Side-chain substitutions in a minibinder against TsaE

The target is the tRNA threonylcarbamoyladenosine biosynthesis protein TsaE, from the Terrabacteria group.

Target sequence: MDGAGGRRADRRRGAGRGRGGGRPHHARAAGRRGEPLTIRTHNEAETLRVGRVLGSRLRTGDLVALTGELGTGKTVLARGIAAGAGAGGYMASPTFTLVREYSGPVPIYHVDLFRLDPSEAADLGLEEVLERGITVIEWAEKAPFLLRPPMLRVTMLFADGPDERVLHLEAAGEGPAAAVTALAVVGVETD

Starting binder sequence: MSLSPVERRLFRRLLEIWQRRGGFGDLFEEFERADRRFGPEDDAELREEYREIMREVRRKYRR

Predicted starting complex, target first:
């Protein structure tokens, strides 16, 4: 179950820019951008599988920013991404506890900003995890200052069927671009 | 399983932010009621670690 919160991932929020002043001058993953990809999933199993494909190509320093209304499946996708990146153990949304760390080839952080407003999110210092492993953030629009390459942005939307979703994916940086490319090649079909 | 140093540190920051909202007591009770929403029921050790952190923050701000 995705958390509820600001469903306004709109430009009406003033920044239009990440909160970046004083940060390291270079993004660690220069350069590569994949073409945008739009896909449809027909049930949770497919959304989970999309996550696994995406996660298999991510590496230390990669950020996944998940946005979308409550109930669109952000948590299901986050679990898939963590699993694809090699997470072991239980994966539950950290809606009340902010962040969970999972062991894998590199640390995997699952962050849920549902209960916070942007000023509170800025005070947490989440930057400290971004360099340590792979970070997946639900309700990422609450922390626009963190949203910079290397990054995979996934916008999740309801579609016509009750279990159907549309996912819009945009990537910048080597890992995120490779993840989108892998998804475009493999697809979401069941074998 | 144990909370990592990162998980522990960030959860403490979260609690301190909520303390500034003036409603730490209510939030503390909400966290206690939300045990079954933290994950699998067999993770009692993890839940107790979170409770220990909440008690630490509560003691720090007791008047």
């Amino acid at each position: 179950m995705d958390g509820a919160g600001g469903r306004r991932a709109d430009r009406r929020r003033g920044a239009g820019r990440g909160r970046g002043g004083g940060r390291p001058h270079h993004a660690r993953a220069a350069g590569r951008r994949g073409e945008p990809l739009t896909i449809r999933t027909h049930n949770e199993a497919e959304t989970l599988r999309v996550g696994r494909v995406l996660g298999s190509r991510l590496r230390t320093g990669d950020l996944v920013a998940l946005t979308g209304e409550l109930g669109t499946g952000k948590t299901v996708l986050a679990r898939g991404i963590a699993a694809g990146a090699g997470a072991g153990g239980y994966m539950a949304s950290p809606t009340f506890t902010l962040v969970r760390e999972y062991s894998g080839p590199v640390p995997i952080y699952h962050v849920d900003l549902f209960r916070l407003d942007p000023s509170e999110a800025a005070d947490l210092g989440l930057e400290e995890v971004l360099e340590r492993g792979i970070t997946v953030i639900e309700w990422a629009e609450k922390a626009p200052f963190l949203l910079r390459p290397p990054m995979l942005r996934v916008t999740m939307l309801f579609a016509d069927g009750p279990d159907e979703r549309v996912l819009h994916l945009e990537a910048a940086g080597e890992g995120p671009a490779a993840a989108v490319t892998a998804l475009a090649v493999v697809g979401v079909e069941t074998d | 399983m144990s909370l990592s140093p990162v998980e522990r540190r960030l959860f403490r920051r979260l609690l301190e932010i909520w303390q500034r909202r003036g409603g730490f007591g209510d939030l503390f009770e909400e966290f206690e009621r939300a045990d079954r929403r933290f994950g699998p029921e067999d993770d009692a050790e993890l839940r107790e670690e979170y409770r220990e952190i909440m008690r630490e923050v509560r003691r720090k701000y007791r008047r």

All structures and effects on binding described here are computed predictions, not measurements.

Where S2F+R36E+L46E is made in the starting binder, predicted affinity falls sharply. Binder positions 2 and 36, both in loops, make no lasting contact with the target before or after. In helix 3, L46 only grazes target R100, whereas E46 forms a salt bridge with it. Elsewhere, binder L14 loses its contact with target L116. The new charge pair is evidently not enough to benefit the design, although the loss cannot be assigned to any one substitution. The starting binder remains the parent, the best design so far and the one to which the next changes are applied.

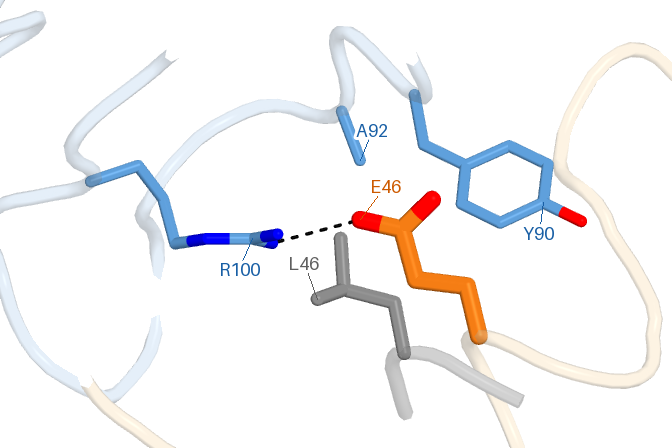
L46E near target Y90, A92 and R100, with the old binder laid onto the new pose; in the close-ups the old side chain is gray, the new one orange and target residues blue. Throughout, dashed lines are the polar contacts of just the one model drawn; a bond that most other predictions lack is treated as absent in the text.

The binder is next changed by E30Y+F31I+F38E, and what follows for predicted binding is severe impairment. In the parent, E30 and F31 of helix 2 and the loop residue F38 all lie against target F96. E30 also pairs with target R115, and F38 reaches target T97. The variant cannot be placed reliably on the target, so its contacts are unknown. Removing two aromatic rings and a salt bridge together may dismantle the pocket around F96.

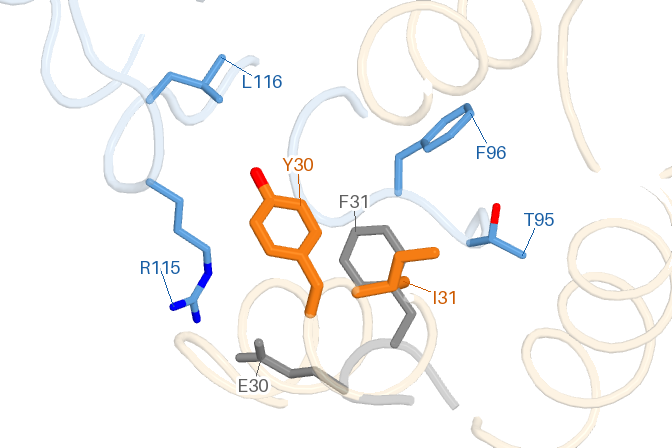
E30Y and F31I beside target T95, F96, R115 and L116.

The predicted affinity conferred by F11V trails that of the parent by a wide margin. F11, in binder helix 1, rests against target T97, which the shorter valine scarcely reaches. A new contact between binder W18 and target L98 does not compensate. Valine is still hydrophobic, so the result suggests that this position needs the size and reach of the ring.

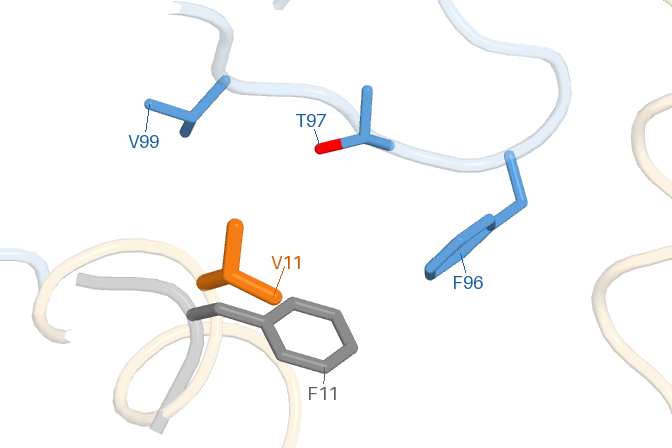
F11V beside target F96, T97 and V99.

With L14Y+A34G+F38H, predicted affinity climbs. In helix 1, Y14 keeps the contacts that leucine made with target L98 and L116, and its ring offers this nonpolar patch a broader surface. G34 gives up the alanine's contact with target F96. H38 leaves target F96 and T97 and instead makes a backbone hydrogen bond to target Y90. Meanwhile, binder R21 gains a hydrogen bond to the backbone of target R115, and binder I17 loses touch with target D123. The contributions cannot be separated, and all three substitutions are carried forward in the new parent.

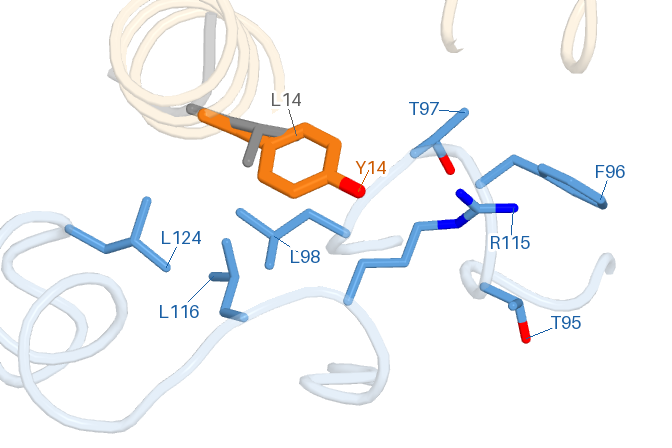
L14Y among target F96, T97, L98, R115, L116 and L124.

Introducing V6Y+R21N+D43F greatly impairs modelled binding. The parent's V6, near the start of helix 1, sits against target Y109. Farther along, R21 forms a salt bridge with target E120 and a hydrogen bond to the backbone of target R115, while the loop residue D43 has no regular partner. No dependable bound structure emerges for the variant. Tyrosine may be too large for position 6, and asparagine lacks the length and charge of arginine; either could contribute.

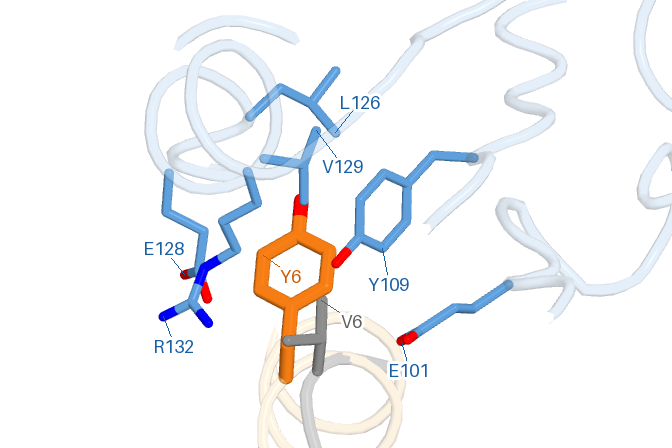
V6Y near target E101, Y109, E128 and R132, with the variant laid onto the parent's pose.

The affinity expected from S4L+R9H+L10A is far below that of the parent. Binder S4, just ahead of helix 1, had hydrogen-bonded to target E101, R9 had paired with target E128, and L10 had nestled against target V99 and L126. The replacements remove a hydroxyl, a dependable positive charge and most of a hydrophobic side chain. The variant's position on the target is uncertain, leaving it unclear which loss matters most.

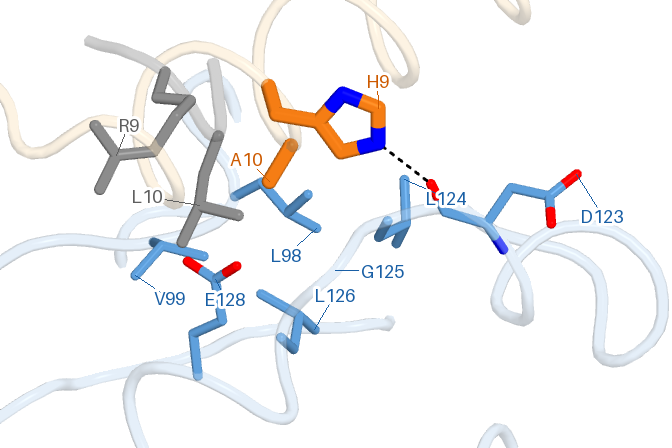
L10A and R9H near target V99, L124, L126 and E128.

Where F11T is made, predicted affinity drops. The binder's ring no longer covers target T97, and threonine only brushes target V99. Binder Y14 now contacts target T97 and binder I17 reaches target L116, while binder R21 lies less closely against target E120. Threonine and valine are similar in size and both do worse than phenylalanine, which supports a need for bulk here. The contacts do not make clear why threonine costs less.

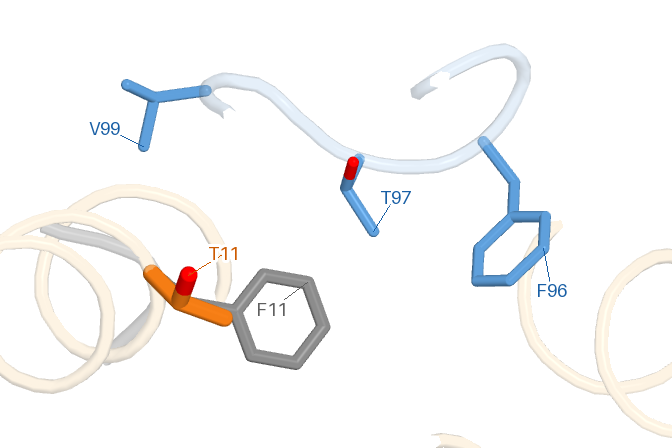
F11T beside target F96, T97 and V99.

The binder is changed by R20E, with essentially no net effect on predicted binding. R20, in helix 1, forms a salt bridge with target D123, whereas glutamate finds no lasting partner. The bridge between binder R13 and target E128 also disappears. Both pairs therefore seem dispensable in this setting, perhaps because water can solvate the separated charges about as well. The substitution is not carried forward.

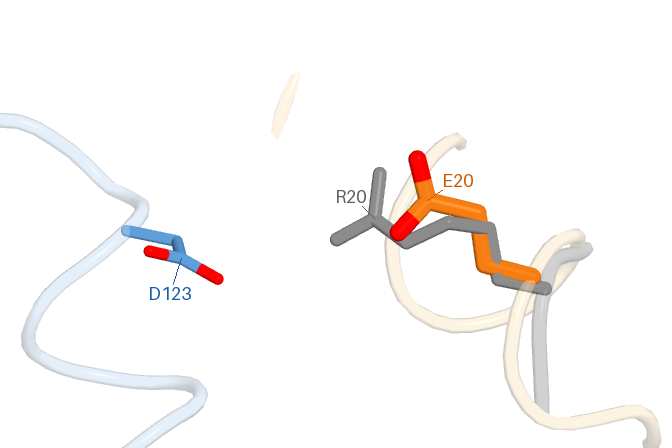
R20E beside target D123.

The computed affinity conferred by I17Q falls short of the parent's. Binder I17, in helix 1, lies against target E120 and L124. Glutamine keeps both contacts and adds a hydrogen bond to the E120 backbone. Binder Y14 also comes into contact with target L124, but binder R21 loses its hydrogen bond to the backbone of target R115. A plausible reading is that a nonpolar side chain suits the surface of L124, and that the new hydrogen bond does not repay the cost of shielding an amide from water.

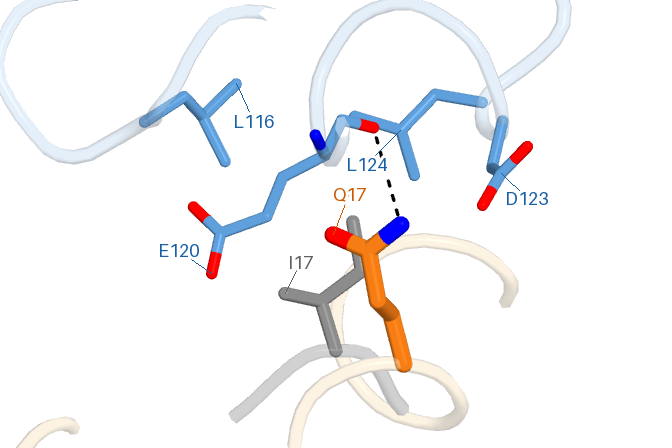
I17Q among target L116, E120, D123 and L124.

With S4H+G39I+Y50L, predicted affinity declines steeply. Binder H4 hydrogen-bonds to target R132 and lies against it, replacing the serine's bond to target E101. In the loop, I39 loses the glycine's faint contact with target Y90, and in helix 3, L50 lacks the tyrosine's contact with target T97. The binder shifts on the target, so that its V6 leaves target Y109 and its E7 loses a hydrogen bond to the backbone of target E101. The new contacts appear to be a poor exchange for the original seating of helix 1.

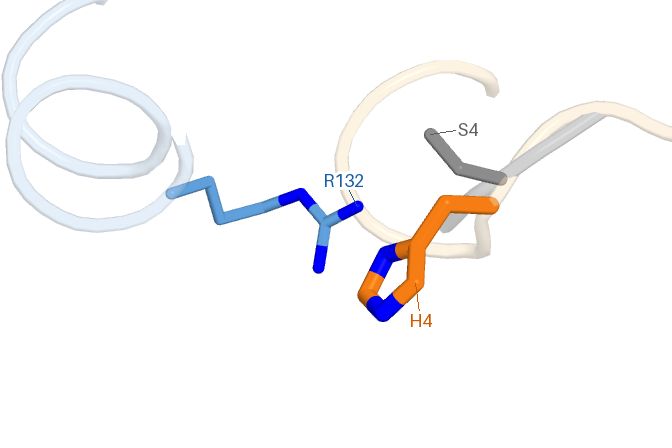
S4H beside target R132, with the old binder laid onto the new pose.

Making S4R+E7D+L27F brings a large impairment of modelled binding. Binder R4 forms a salt bridge with target E101 and a hydrogen bond to target Y109, and F27 in helix 2 meets target F96 more fully than leucine did. However, binder E7 had paired with target R100 and hydrogen-bonded to the backbone of target E101. The shorter D7 does neither, touching target P94 while staying near the negative charge of E101. The binder again moves, separating its V6, F11 and Y14 from target Y109, T97 and L116, respectively. Keeping the charge at position 7 may not be enough without the reach, though the other substitutions could also drive the movement.

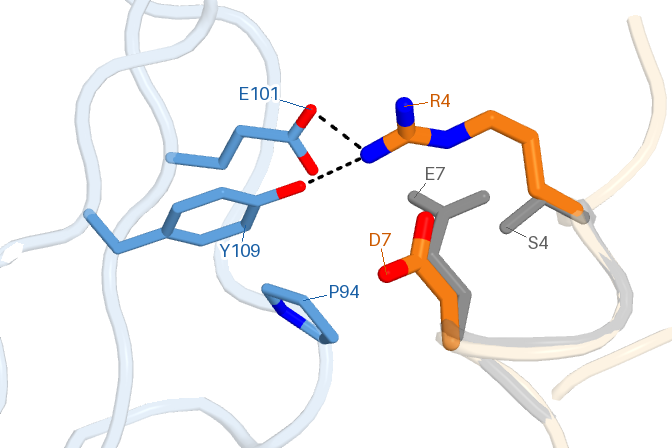
E7D and S4R near target P94, E101 and Y109, with the old binder laid onto the new pose.

The predicted affinity conferred by V6I+F28V+D43S roughly equals that of the parent. Binder I6 maintains contact with target Y109 and extends to target R132. Binder positions 28 and 43 have no persistent target contacts with either residue. Elsewhere, binder Y14 gains contact with target T97 and binder R21 sits less snugly against target E120. Position 6 apparently has room for a slightly larger branched side chain, but the parent is retained.

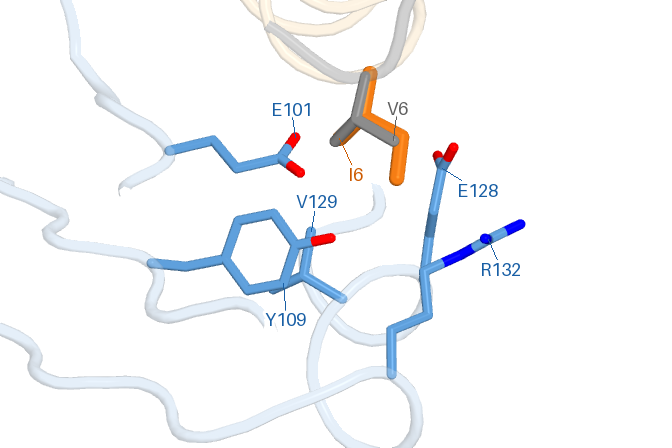
V6I among target E101, Y109, E128, V129 and R132.

Where S4Y+W18E+E30A is made, expected affinity falls a long way. Binder Y4 loses the hydrogen bond to target E101 and only skims target P107, Y109 and R132. In helix 1, W18 had laid its ring against target R115, and E18 forms a salt bridge there instead. Binder A30 gives up both target R115 and F96. The binder is displaced, and its V6, E7 and F11 each lose an interaction. All three larger residues tried at position 4 thus accompany a shifted or altered start to helix 1 with target Y109 no longer against V6, as did none of the comparable contacts in the parent. Together with the uncertain placement of the leucine variant, this hints that serine suits the site, although position 4 is never changed alone.

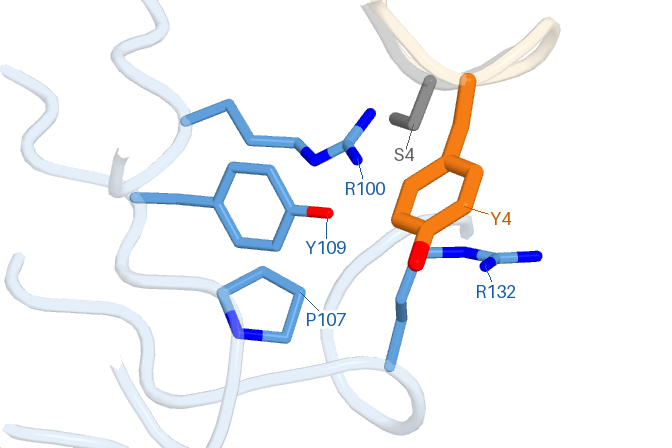
S4Y near target R100, P107, Y109 and R132, with the old binder laid onto the new pose.

The binder is changed by L10D, and what follows for predicted binding is severe impairment. No reliable complex is obtained. The original leucine fits against target V99 and L126, where aspartate would probably have to shed water without finding a countercharge. This single substitution, consistent with the earlier design containing L10A, points to position 10 as a hydrophobic anchor.

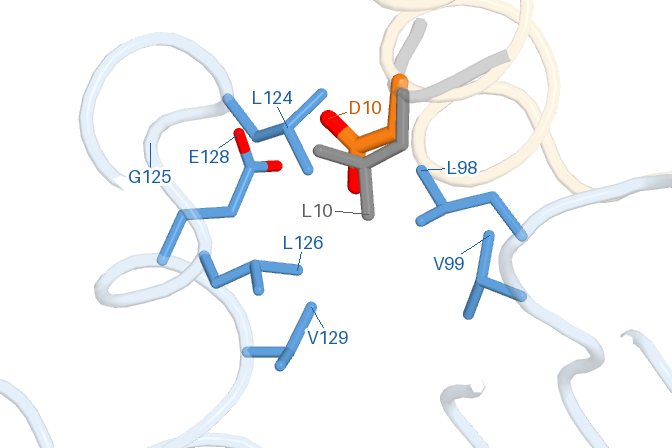
L10D near target L98, V99, L124 and L126, with the variant laid onto the parent's pose.

The computed affinity conferred by W18E+D43R+Y50T lies far below that of the parent. This time binder E18 makes no lasting contact, leaving target R115 without the tryptophan ring. Binder position 43 remains unengaged, and T50 touches target F96 in place of the tyrosine's partner, T97. Binder R21 also loses its hydrogen bond to the R115 backbone. Both designs containing W18E fare badly, with or without a salt bridge, suggesting that a broad aromatic face serves this arginine better than an opposite charge. Neither isolates the substitution.

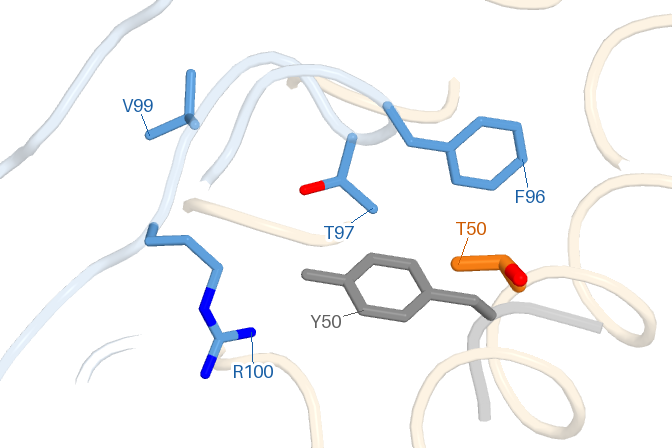
Y50T near target F96, T97, V99 and R100.

With E7Q+Y14R+E30V, predicted affinity drops markedly. Binder Q7 still lies along target R100 and E101 but loses the salt bridge and backbone hydrogen bond. Binder R14 keeps target L98 but not L116, and brings a charge to a nonpolar patch. Binder V30 retains target F96 but cannot pair with target R115. Along helix 1, L10, R13 and W18 also lose interactions with target L126, E128 and R115, respectively. The damage is widespread and may have several causes.

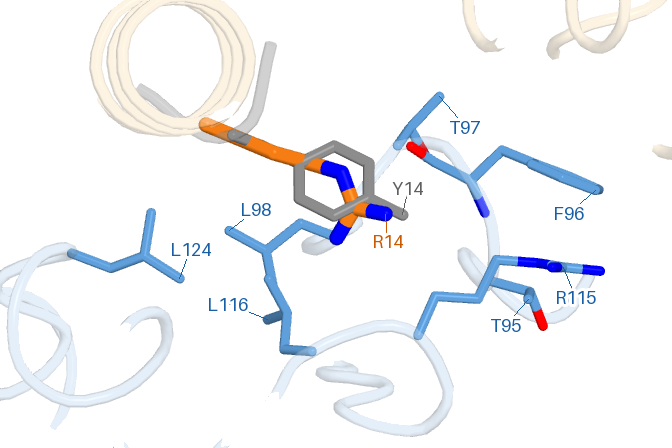
Y14R among target F96, T97, L98, R115, L116 and L124.

Introducing R21T alone greatly impairs modelled binding, and the variant has no well-defined position on the target. Binder R21 had run alongside target E120, paired with its carboxylate and hydrogen-bonded to the backbone of target R115. Threonine is too short and uncharged to reproduce this arrangement. Together with the design containing R21N, the result suggests that this end of helix 1 depends on a long, positive side chain. It contrasts with the neighboring binder R20, whose salt bridge is expendable.

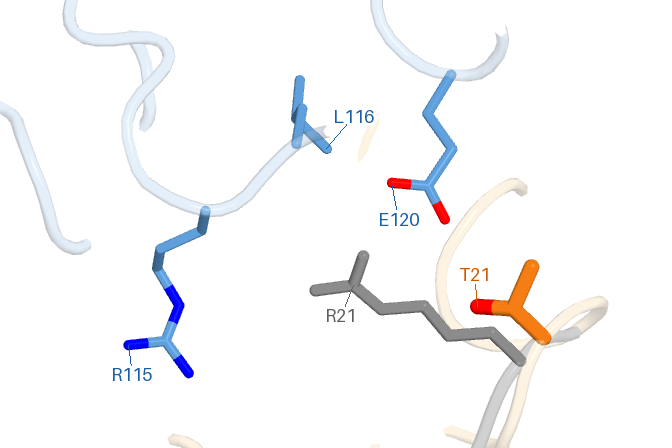
R21T near target R115, L116 and E120.

The predicted affinity conferred by E49D exceeds that of the parent. Neither residue at this position in binder helix 3 makes a sustained target contact. Elsewhere, binder Y14 gains a hydrogen bond to the backbone of target F96, and binder P40 settles against target A92 and P94. The effect is presumably indirect, perhaps a small adjustment of helix 3 and the preceding loop, but the contacts do not reveal how it arises. The substitution is kept.

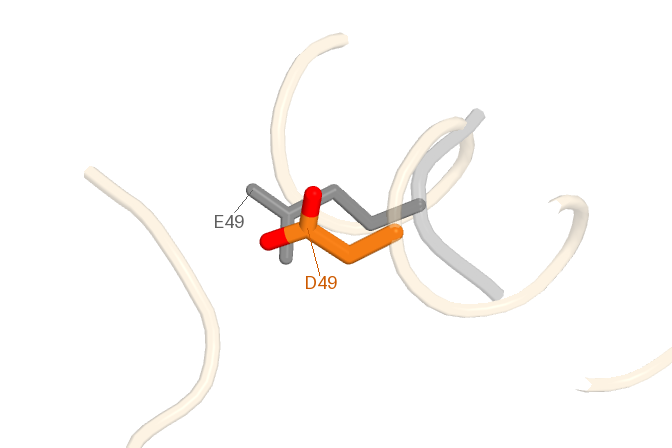
E49D, with no target residue close enough to be drawn.

The best design overall is therefore L14Y+A34G+F38H+E49D. Its predicted binding is much better than that of the starting binder, and its interface is modelled with confidence.

Final binder sequence: MSLSPVERRLFRRYLEIWQRRGGFGDLFEEFERGDRRHGPEDDAELREDYREIMREVRRKYRR

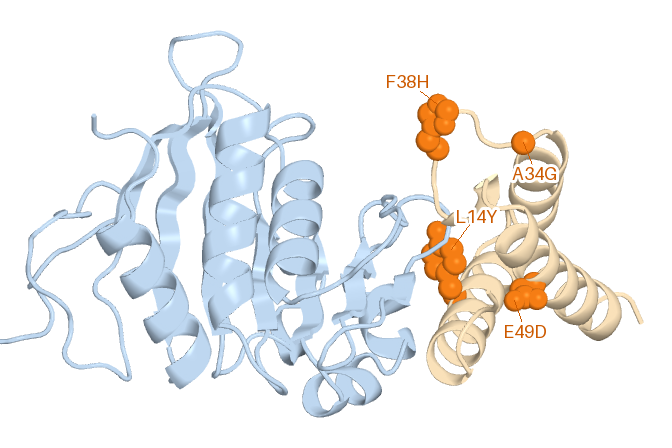
The whole final complex, with the target pale blue, the binder pale orange and the side chains that differ from the start shown as orange spheres.

Against this target, the predictions favor an interface carried mainly by binder helix 1. Single substitutions give the clearest support for a hydrophobic residue at position 10 against target V99 and L126, a large ring at 11 against target T97, a nonpolar side chain at 17 against target L124, and arginine at 21 to reach target E120 and the R115 backbone. Aspartate is favored over glutamate at binder position 49, away from direct contact.

Combined substitutions give more tentative support for binder S4 and E7 beside target E101 and R100, valine or isoleucine at 6 against target Y109, tyrosine at 14 over target L98 and L116, and tryptophan at 18 against target R115. They also favor keeping binder E30 and F31 around target F96, and binder Y50 against target T97. Binder position 20 tolerates a charge reversal. The predictions argue against shortening the anchoring side chains, placing polar or charged groups on the nonpolar patches, and accepting a new salt bridge or hydrogen bond at the expense of the seating of helix 1.